User: What surface of the target, a DUF4258 domain-containing protein, does this antibody Fv cover?

Target: MIFTIHAIQRMKQRGITIDQVKSCLEKPDKIIENEVLKAIKKIDNKILVVCYKKAGEEAVIITAYITSKIKKYL

Starting Fv: VH: QVQLVQSGAEVKKPGSSVKVSCKASGGSSRKYSIGWVRQAPGQGLEWVGSVIVILGSTNYARKFQGRVTITADKSSNIAYMELTSLRFEDTAVYYCARTNNLVDVDVDPDYDGFEDVWGQGTTVTVSS VL: QSALTQPPSASGSPGQSVTISCTGTYNDDDDDYGVSWYQQHAGKVPKLMIFEVNERPSGVPDRFSGSKSGNTASLTVSGLQAEDEADYYCSSRKDYFGRQVFGGGTKLTVL

Structure prediction before any mutation:
Amino acid sequence: MIFTIHAIQRMKQRGITIDQVKSCLEKPDKIIENEVLKAIKKIDNKILVVCYKKAGEEAVIITAYITSKIKKYL
Amino acid sequence: QVQLVQSGAEVKKPGSSVKVSCKASGGSSRKYSIGWVRQAPGQGLEWVGSVIVILGSTNYARKFQGRVTITADKSSNIAYMELTSLRFEDTAVYYCARTNNLVDVDVDPDYDGFEDVWGQGTTVTVSS
Amino acid sequence: QSALTQPPSASGSPGQSVTISCTGTYNDDDDDYGVSWYQQHAGKVPKLMIFEVNERPSGVPDRFSGSKSGNTASLTVSGLQAEDEADYYCSSRKDYFGRQVFGGGTKLTVL
Repeated sequence: MIFTIHAIQRMKQRGITIDQVKSCLEKPDKIIENEVLKAIKKIDNKILVVCYKKAGEEAVIITAYITSKIKKYL
Repeated sequence: QVQLVQSGAEVKKPGSSVKVSCKASGGSSRKYSIGWVRQAPGQGLEWVGSVIVILGSTNYARKFQGRVTITADKSSNIAYMELTSLRFEDTAVYYCARTNNLVDVDVDPDYDGFEDVWGQGTTVTVSS
Repeated sequence: QSALTQPPSASGSPGQSVTISCTGTYNDDDDDYGVSWYQQHAGKVPKLMIFEVNERPSGVPDRFSGSKSGNTASLTVSGLQAEDEADYYCSSRKDYFGRQVFGGGTKLTVL
């Protein structure tokens, strides 16, 4: 999996693991498709949002964050 | 260690097109972005667009949307910026810049190779 | 739309500290954007001095530092030297899709 330096830095600051990102991309609850893709996975009373771009089988993780704003995304 | 060499200066008429090349020499990473930035005479820097090379994914500034095409050929290490429907205000120096801003966590988890390299610039003059 | 605002000029004497502001950096409600700073001497290509708000590329002296508070980023040049006289540009993501924008630039004069 390929990540931007921005994504790595934010994940470290936010306590988001690579395994959580992998799980979100493999089994998302929802994907919002725009110029940037957002994979969304519910975690307890919050959600993990993984923002990425892809072409074919190649993907780049742009950022990831956890938010309690479930209604905004789901 | 990476050098970016751009194509030579161009003089173009209004309404024509220009295609600027940017060739990388040295280095071996494919995990980078190529950005294009222009600077009109006596003016500041203006972002034109970029490509994430491994994806071919592009982003363009809204003012250039529909007039600019950025491409990258992974096999030749050459990126291109094509600007169409040229106007007098498109007269500028056009820079390419390569940023090693991507990390493959499965292959190279120990990232320490950040690099931001600029080409020498290509002067495009739009004149009648 | 969403230009980054910099003061057109700044000045300081050798050995002093100078701070250059960059206002209008964009944040999503749930995420924040990185900020970069570029130095450009007259007639030269730009050089990256700071990325991701406060990171320095290899070879950039530690007297160059960056910070961000709210929608304002700052570049601080401490121990000001004659060779620091240049134009300085901030850059940030403009929107969630990854479009970028530069500030208008700040001419730093060393008195």

Expert: The heavy chain pairs with the target's N-terminal strand and covers a neighbouring hairpin, while acidic light-chain residues face a basic patch formed by R10, R14, K69 and K72. Every structure and outcome here is predicted, with no binding measurements behind it.

H: and L: mark the binder's heavy and light chains, each numbered sequentially, and target residues have no prefix. Each mutant is built on the running best, and its edits carry forward only if it improves on that design.

User: Would H:L102I+H:V105L+L:D30E+L:R93L tighten or loosen the grip on the target?

Expert: Loosen it greatly, the prediction says. H:L105 reaches I8 but lacks valine's backbone hydrogen bond with M1, and H:I102 loses T4. The longer L:E30 keeps the K69 salt bridge but gives up T67, K72 and Y73. Both chains lose contacts, so no single edit takes the blame.

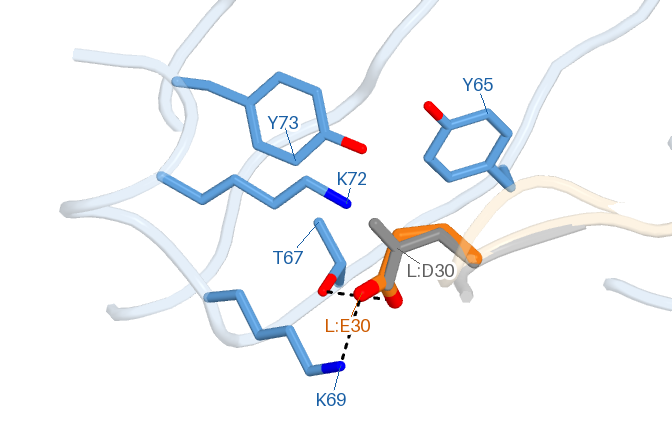
L:D30E beside Y65, T67, K69, K72 and Y73, with the old side chain gray, the new one orange and the target's residues blue. Each close-up shows one of several predicted models, with close polar atoms joined by dashes; the description keeps to bonds found in a majority of the models.

User: How's binding affected by H:V103T+L:D29Q+L:E52Y+L:F97H?

Expert: Negatively, as modelled. Removing two acids costs the salt bridges from L:D29 to K72 and L:E52 to R10, plausibly weakening the match to the basic patch. L:H97 also leaves N34 and E35, while H:T103 preserves the backbone bond with F3.

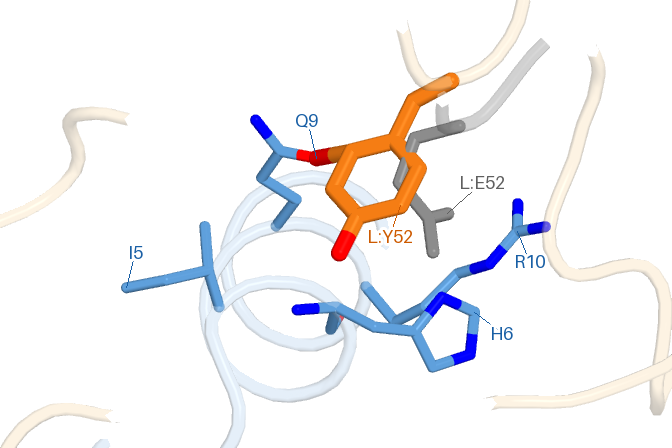
L:E52Y with I5, H6, Q9 and R10.

User: What does H:D104F+H:F114S do to affinity?

Expert: Reduces it, by prediction. H:F104 lies against T4 and V60 instead of I2, and the small H:S114 no longer reaches I5. CDR-H2 also loses part of its hold on the hairpin.

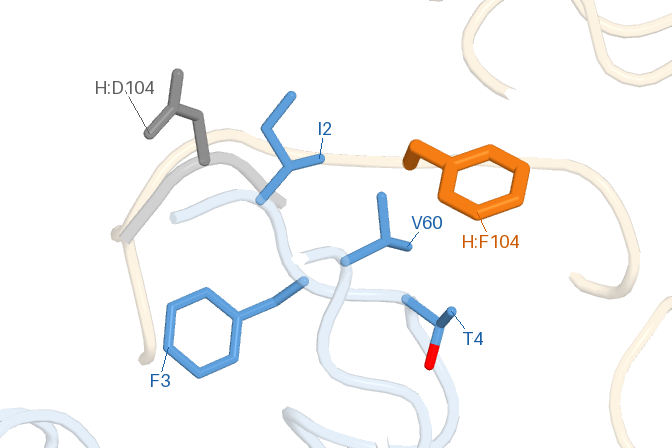
H:D104F with I2, T4 and V60, the old binder laid onto the new pose.

User: Does H:L102T+L:G34K tighten or loosen the hold?

Expert: It is predicted to loosen it sharply. H:L102 originally rests on I2 and T4, and L:G34 lies near R10. Lost hydrophobic contact or charge repulsion could matter, but the mutant cannot be placed reliably enough to tell.

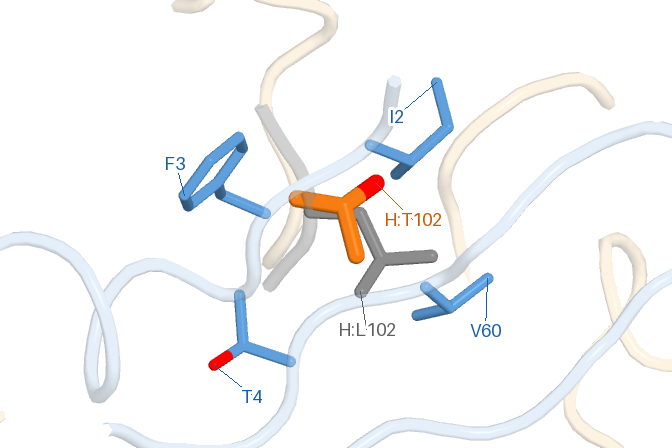
L102T of the heavy chain with I2, F3, T4 and V60.

User: How does binding respond to H:L102P+H:V103Y?

Expert: Very negatively in the prediction, again without a dependable structure. Proline restricts the backbone and might disturb the adjacent pairing of H:V103 with F3, though the bulky tyrosine could also be responsible.

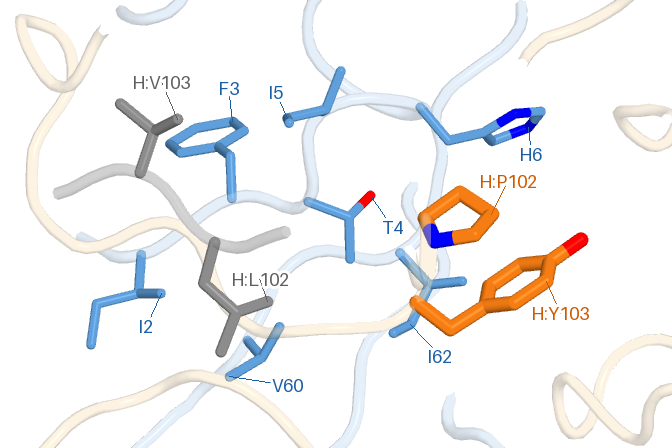
H:L102P+H:V103Y with I2, F3, T4 and I5, the mutant laid onto the earlier pose.

User: What happens to affinity with H:D104F+L:D30E+L:G34M+L:Y96F?

Expert: Predicted affinity falls. L:E30 turns to K38, abandoning T67, K69, K72 and Y73, which suggests that glutamate fits this site poorly despite its matching charge. L:M34 gains H6, L:F96 leaves K38, and H:F104 stays on I2.

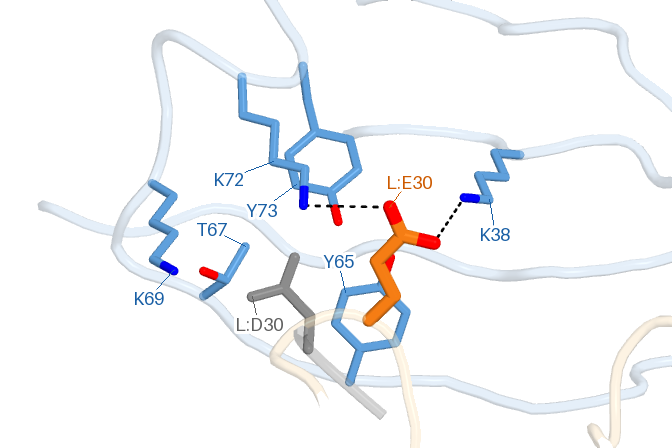
L:D30E with K38, Y65, K69 and K72.

User: Would H:I54V+H:L55G+H:D106T+L:G34D tighten or loosen the grip?

Expert: Loosen it, as computed. H:L55 spreads across the hairpin from K53 to A55 and E58 to V60, whereas glycine, lacking a side chain, only grazes A55. H:T106 also forfeits aspartate's bonds to M1 and K22.

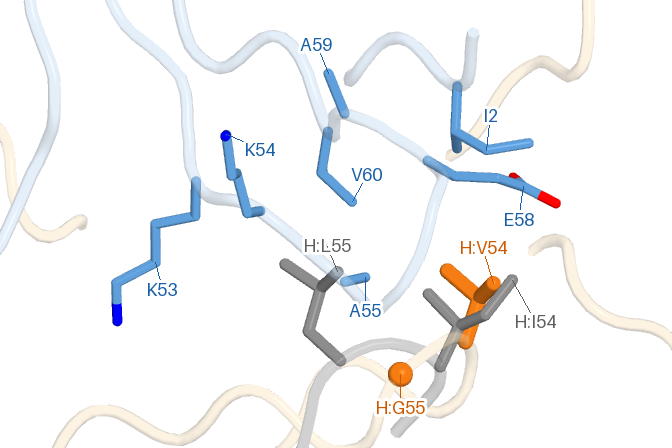
H:L55G+H:I54V with I2, K53, A55, E58 and V60.

User: How's binding affected by H:D106H+L:D31N?

Expert: Negatively, according to the prediction. H:H106 loses the K22 salt bridge and M1 hydrogen bond. L:N31 still bonds to T63 but, being neutral, forms no salt bridge with R14. One or both acids probably matter.

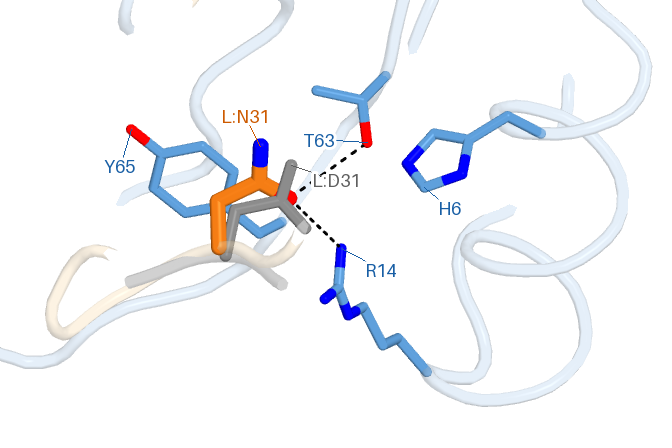
L:D31N with H6, R14, T63 and Y65.

User: What does L:D30N+L:Y96F do to affinity?

Expert: Leaves predicted affinity about the same, so neither edit is kept. L:N30 loses the K69 and K72 salt bridges but retains Y65 and Y73, and L:F96 stays on K38. L:D31 gains bonds to H6 and R10, which may compensate.

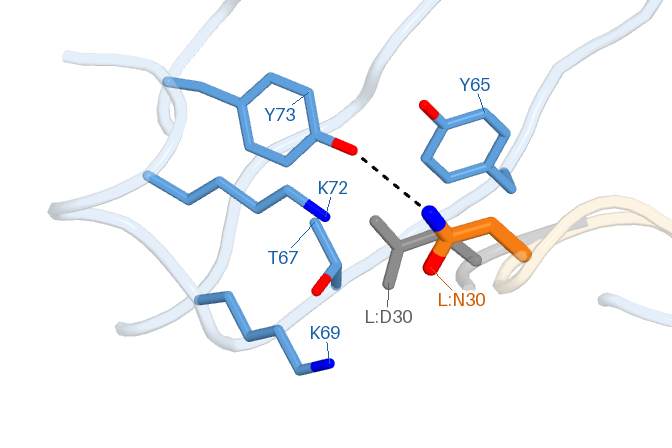
L:D30N with Y65, K69, K72 and Y73.

User: Is the grip tighter or looser with H:N59T+H:N101Y+H:D104V+L:D31Y?

Expert: Far looser, as modelled. L:Y31 loses R14, T63 and Y65, suggesting that a large neutral ring cannot stand in for the compact acid. H:V104 comes off I2, while H:Y101 keeps the backbone bond with I5.

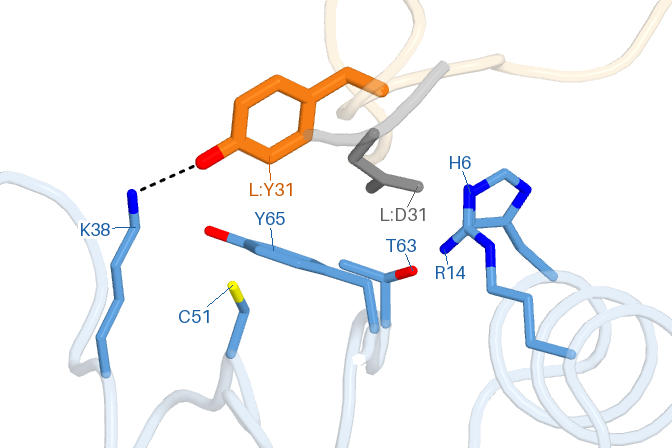
L:D31Y with R14, K38, T63 and Y65.

User: How does H:K31L+H:I54L+H:L102M+H:D116E affect binding?

Expert: Positively, by prediction, and this mutant becomes the running best. H:M102 keeps I2 and T4 and adds V60, perhaps because its flexible, unbranched side chain reaches farther. H:L31 and H:L54 keep their predecessors' partners, including the hydrophobic I2, and H:E116 makes no lasting contact. The edits arrive together, so none earns sole credit.

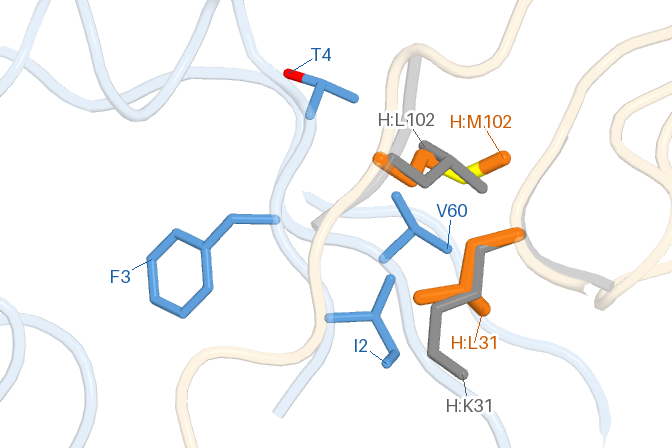
H:L102M+H:K31L with I2, F3, T4 and V60.

User: What does adding H:D104Q+H:F114L+L:D31H+L:Y33F do to affinity?

Expert: Reduces it, as computed. In the running best, L:D31 engages R10, R14 and T63, and histidine trades these for a hydrogen bond to E35. H:Q104 loses a bond to the M1 backbone, and H:L114 only brushes I5.

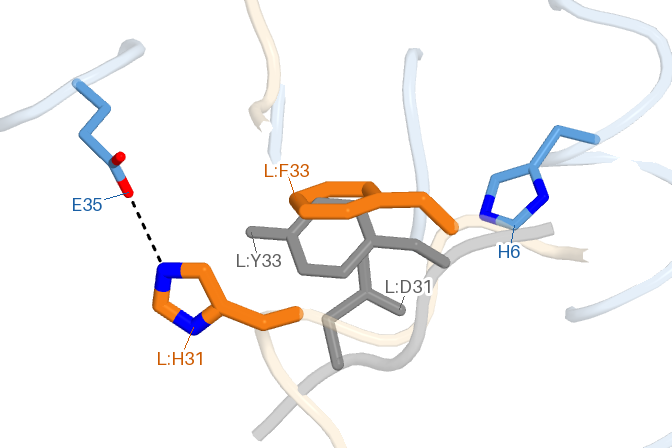
L:D31H+L:Y33F with H6 and E35, the old binder laid onto the new pose.

User: Would H:D104E+L:F51W+L:E52Y+L:F97W tighten or loosen the hold?

Expert: The predicted hold is much looser. H:E104 brings its negative charge near E58, where repulsion is likely, and L:Y52 loses the R10 salt bridge and H6 hydrogen bond. The tryptophans find I5, K53 and I62, apparently without making up the difference.

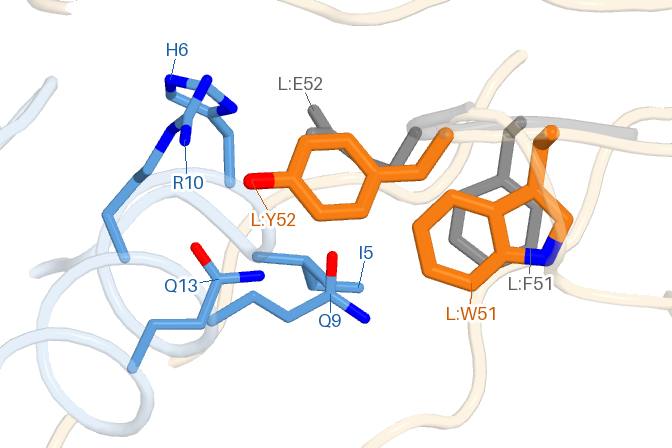
L:E52Y+L:F51W with I5, H6, Q9 and R10.

User: How's binding affected by L:E55Q+L:R99P?

Expert: Positively in the prediction, so both edits join the running best. L:E55 only skims Q9, whereas glutamine, whose amide can both donate and accept, forms a hydrogen bond with it. Neither L:R99 nor L:P99 holds the target here, but proline might reshape its loop. Elsewhere, H:V103 gains I5 as H:F114 loses it, and L:Y33 gains I62.

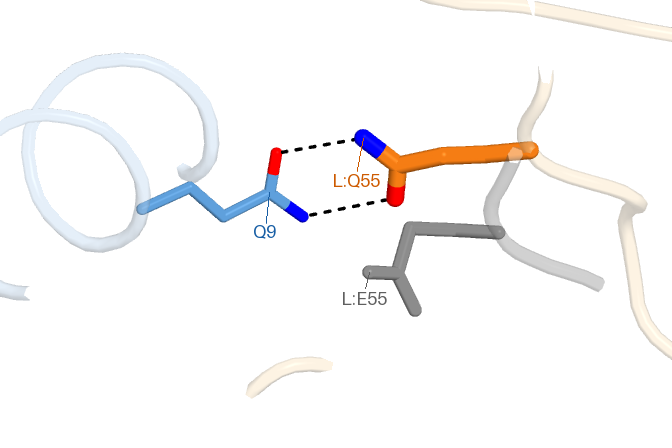
L:E55Q with Q9.

User: What happens to affinity with L:D29Y+L:D30S+L:E52W+L:Y96K?

Expert: Predicted affinity drops steeply. L:S30 loses Y65, K69, K72 and Y73, and L:W52 exchanges H6 for I5 and Q9. In the running best, the L:Y96 ring rests on T4, H6 and I62, and lysine keeps none of that.

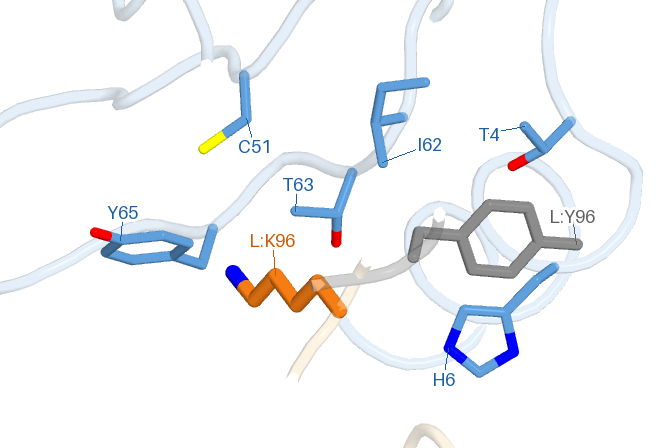
L:Y96K with T4, H6, I62 and T63.

User: Would H:I52V+H:D104E+L:D29E+L:F97Y tighten or loosen the grip?

Expert: Loosen it greatly, as modelled, although each edit is conservative. H:E104 again approaches the like-charged E58, L:Y97 loses T4 and V60, and CDR-H2 sheds hairpin contacts. New salt bridges from L:E29 to K69 and K72 do not rescue the mutant.

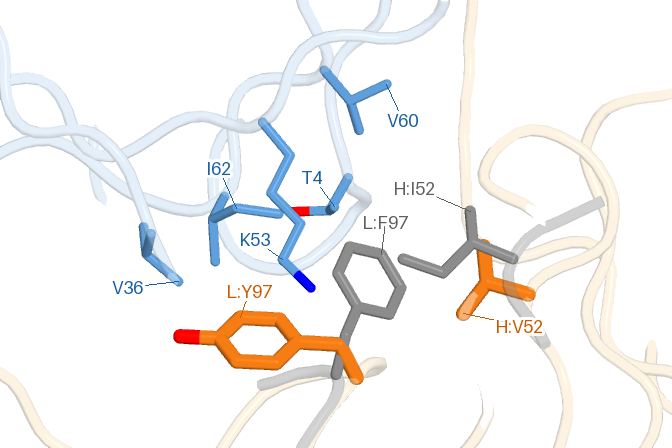
L:F97Y+H:I52V with T4, V36, K53, V60 and I62.

User: Which design is best overall?

Expert: The one carrying H:K31L+H:I54L+H:L102M+H:D116E+L:E55Q+L:R99P. It is predicted to bind better than the start, with moderate confidence in its interface.

Final Fv: VH: QVQLVQSGAEVKKPGSSVKVSCKASGGSSRLYSIGWVRQAPGQGLEWVGSVIVLLGSTNYARKFQGRVTITADKSSNIAYMELTSLRFEDTAVYYCARTNNMVDVDVDPDYDGFEEVWGQGTTVTVSS VL: QSALTQPPSASGSPGQSVTISCTGTYNDDDDDYGVSWYQQHAGKVPKLMIFEVNQRPSGVPDRFSGSKSGNTASLTVSGLQAEDEADYYCSSRKDYFGPQVFGGGTKLTVL

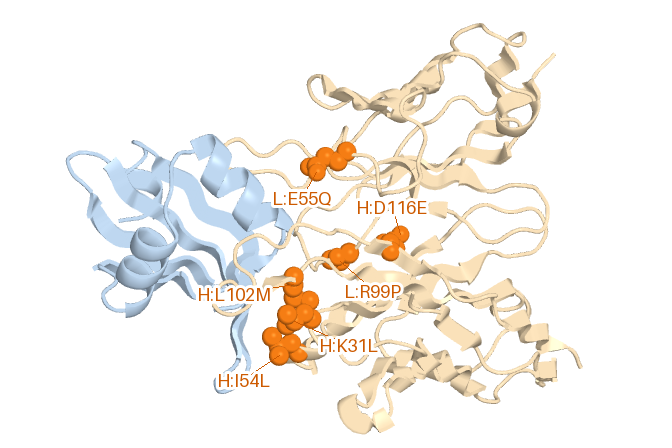
The final complex, with the target pale blue, the binder pale orange and side chains that differ from the start as orange spheres.

User: What does this target want from a binder?

Expert: The predictions favor a CDR-H3 whose backbone pairs with I5, F3 and M1 through H:N101, H:V103 and H:V105, with the acid H:D106 beside K22. Around I2 and the hairpin they favor hydrophobic side chains: H:L31, H:L54, H:L55 and H:M102.

On the light chain, they favor short acids at L:D31 and L:D32 facing the arginines, hydrogen-bonding partners at L:E52 and L:Q55 for H6 and Q9, and aromatic rings at L:Y33, L:Y96 and L:F97 around I62. At L:D30, shape may matter more than charge, since asparagine is tolerated while glutamate and serine appear only in poorer mutants.

They argue against replacing L:D31 or H:D106, putting aromatics at L:E52, or stripping the side chain from H:L55. Every mutant that replaces H:D104 also fares worse, as do those with isoleucine, threonine or proline in place of H:L102. Because every mutant combines edits, each of these single-position preferences remains an inference.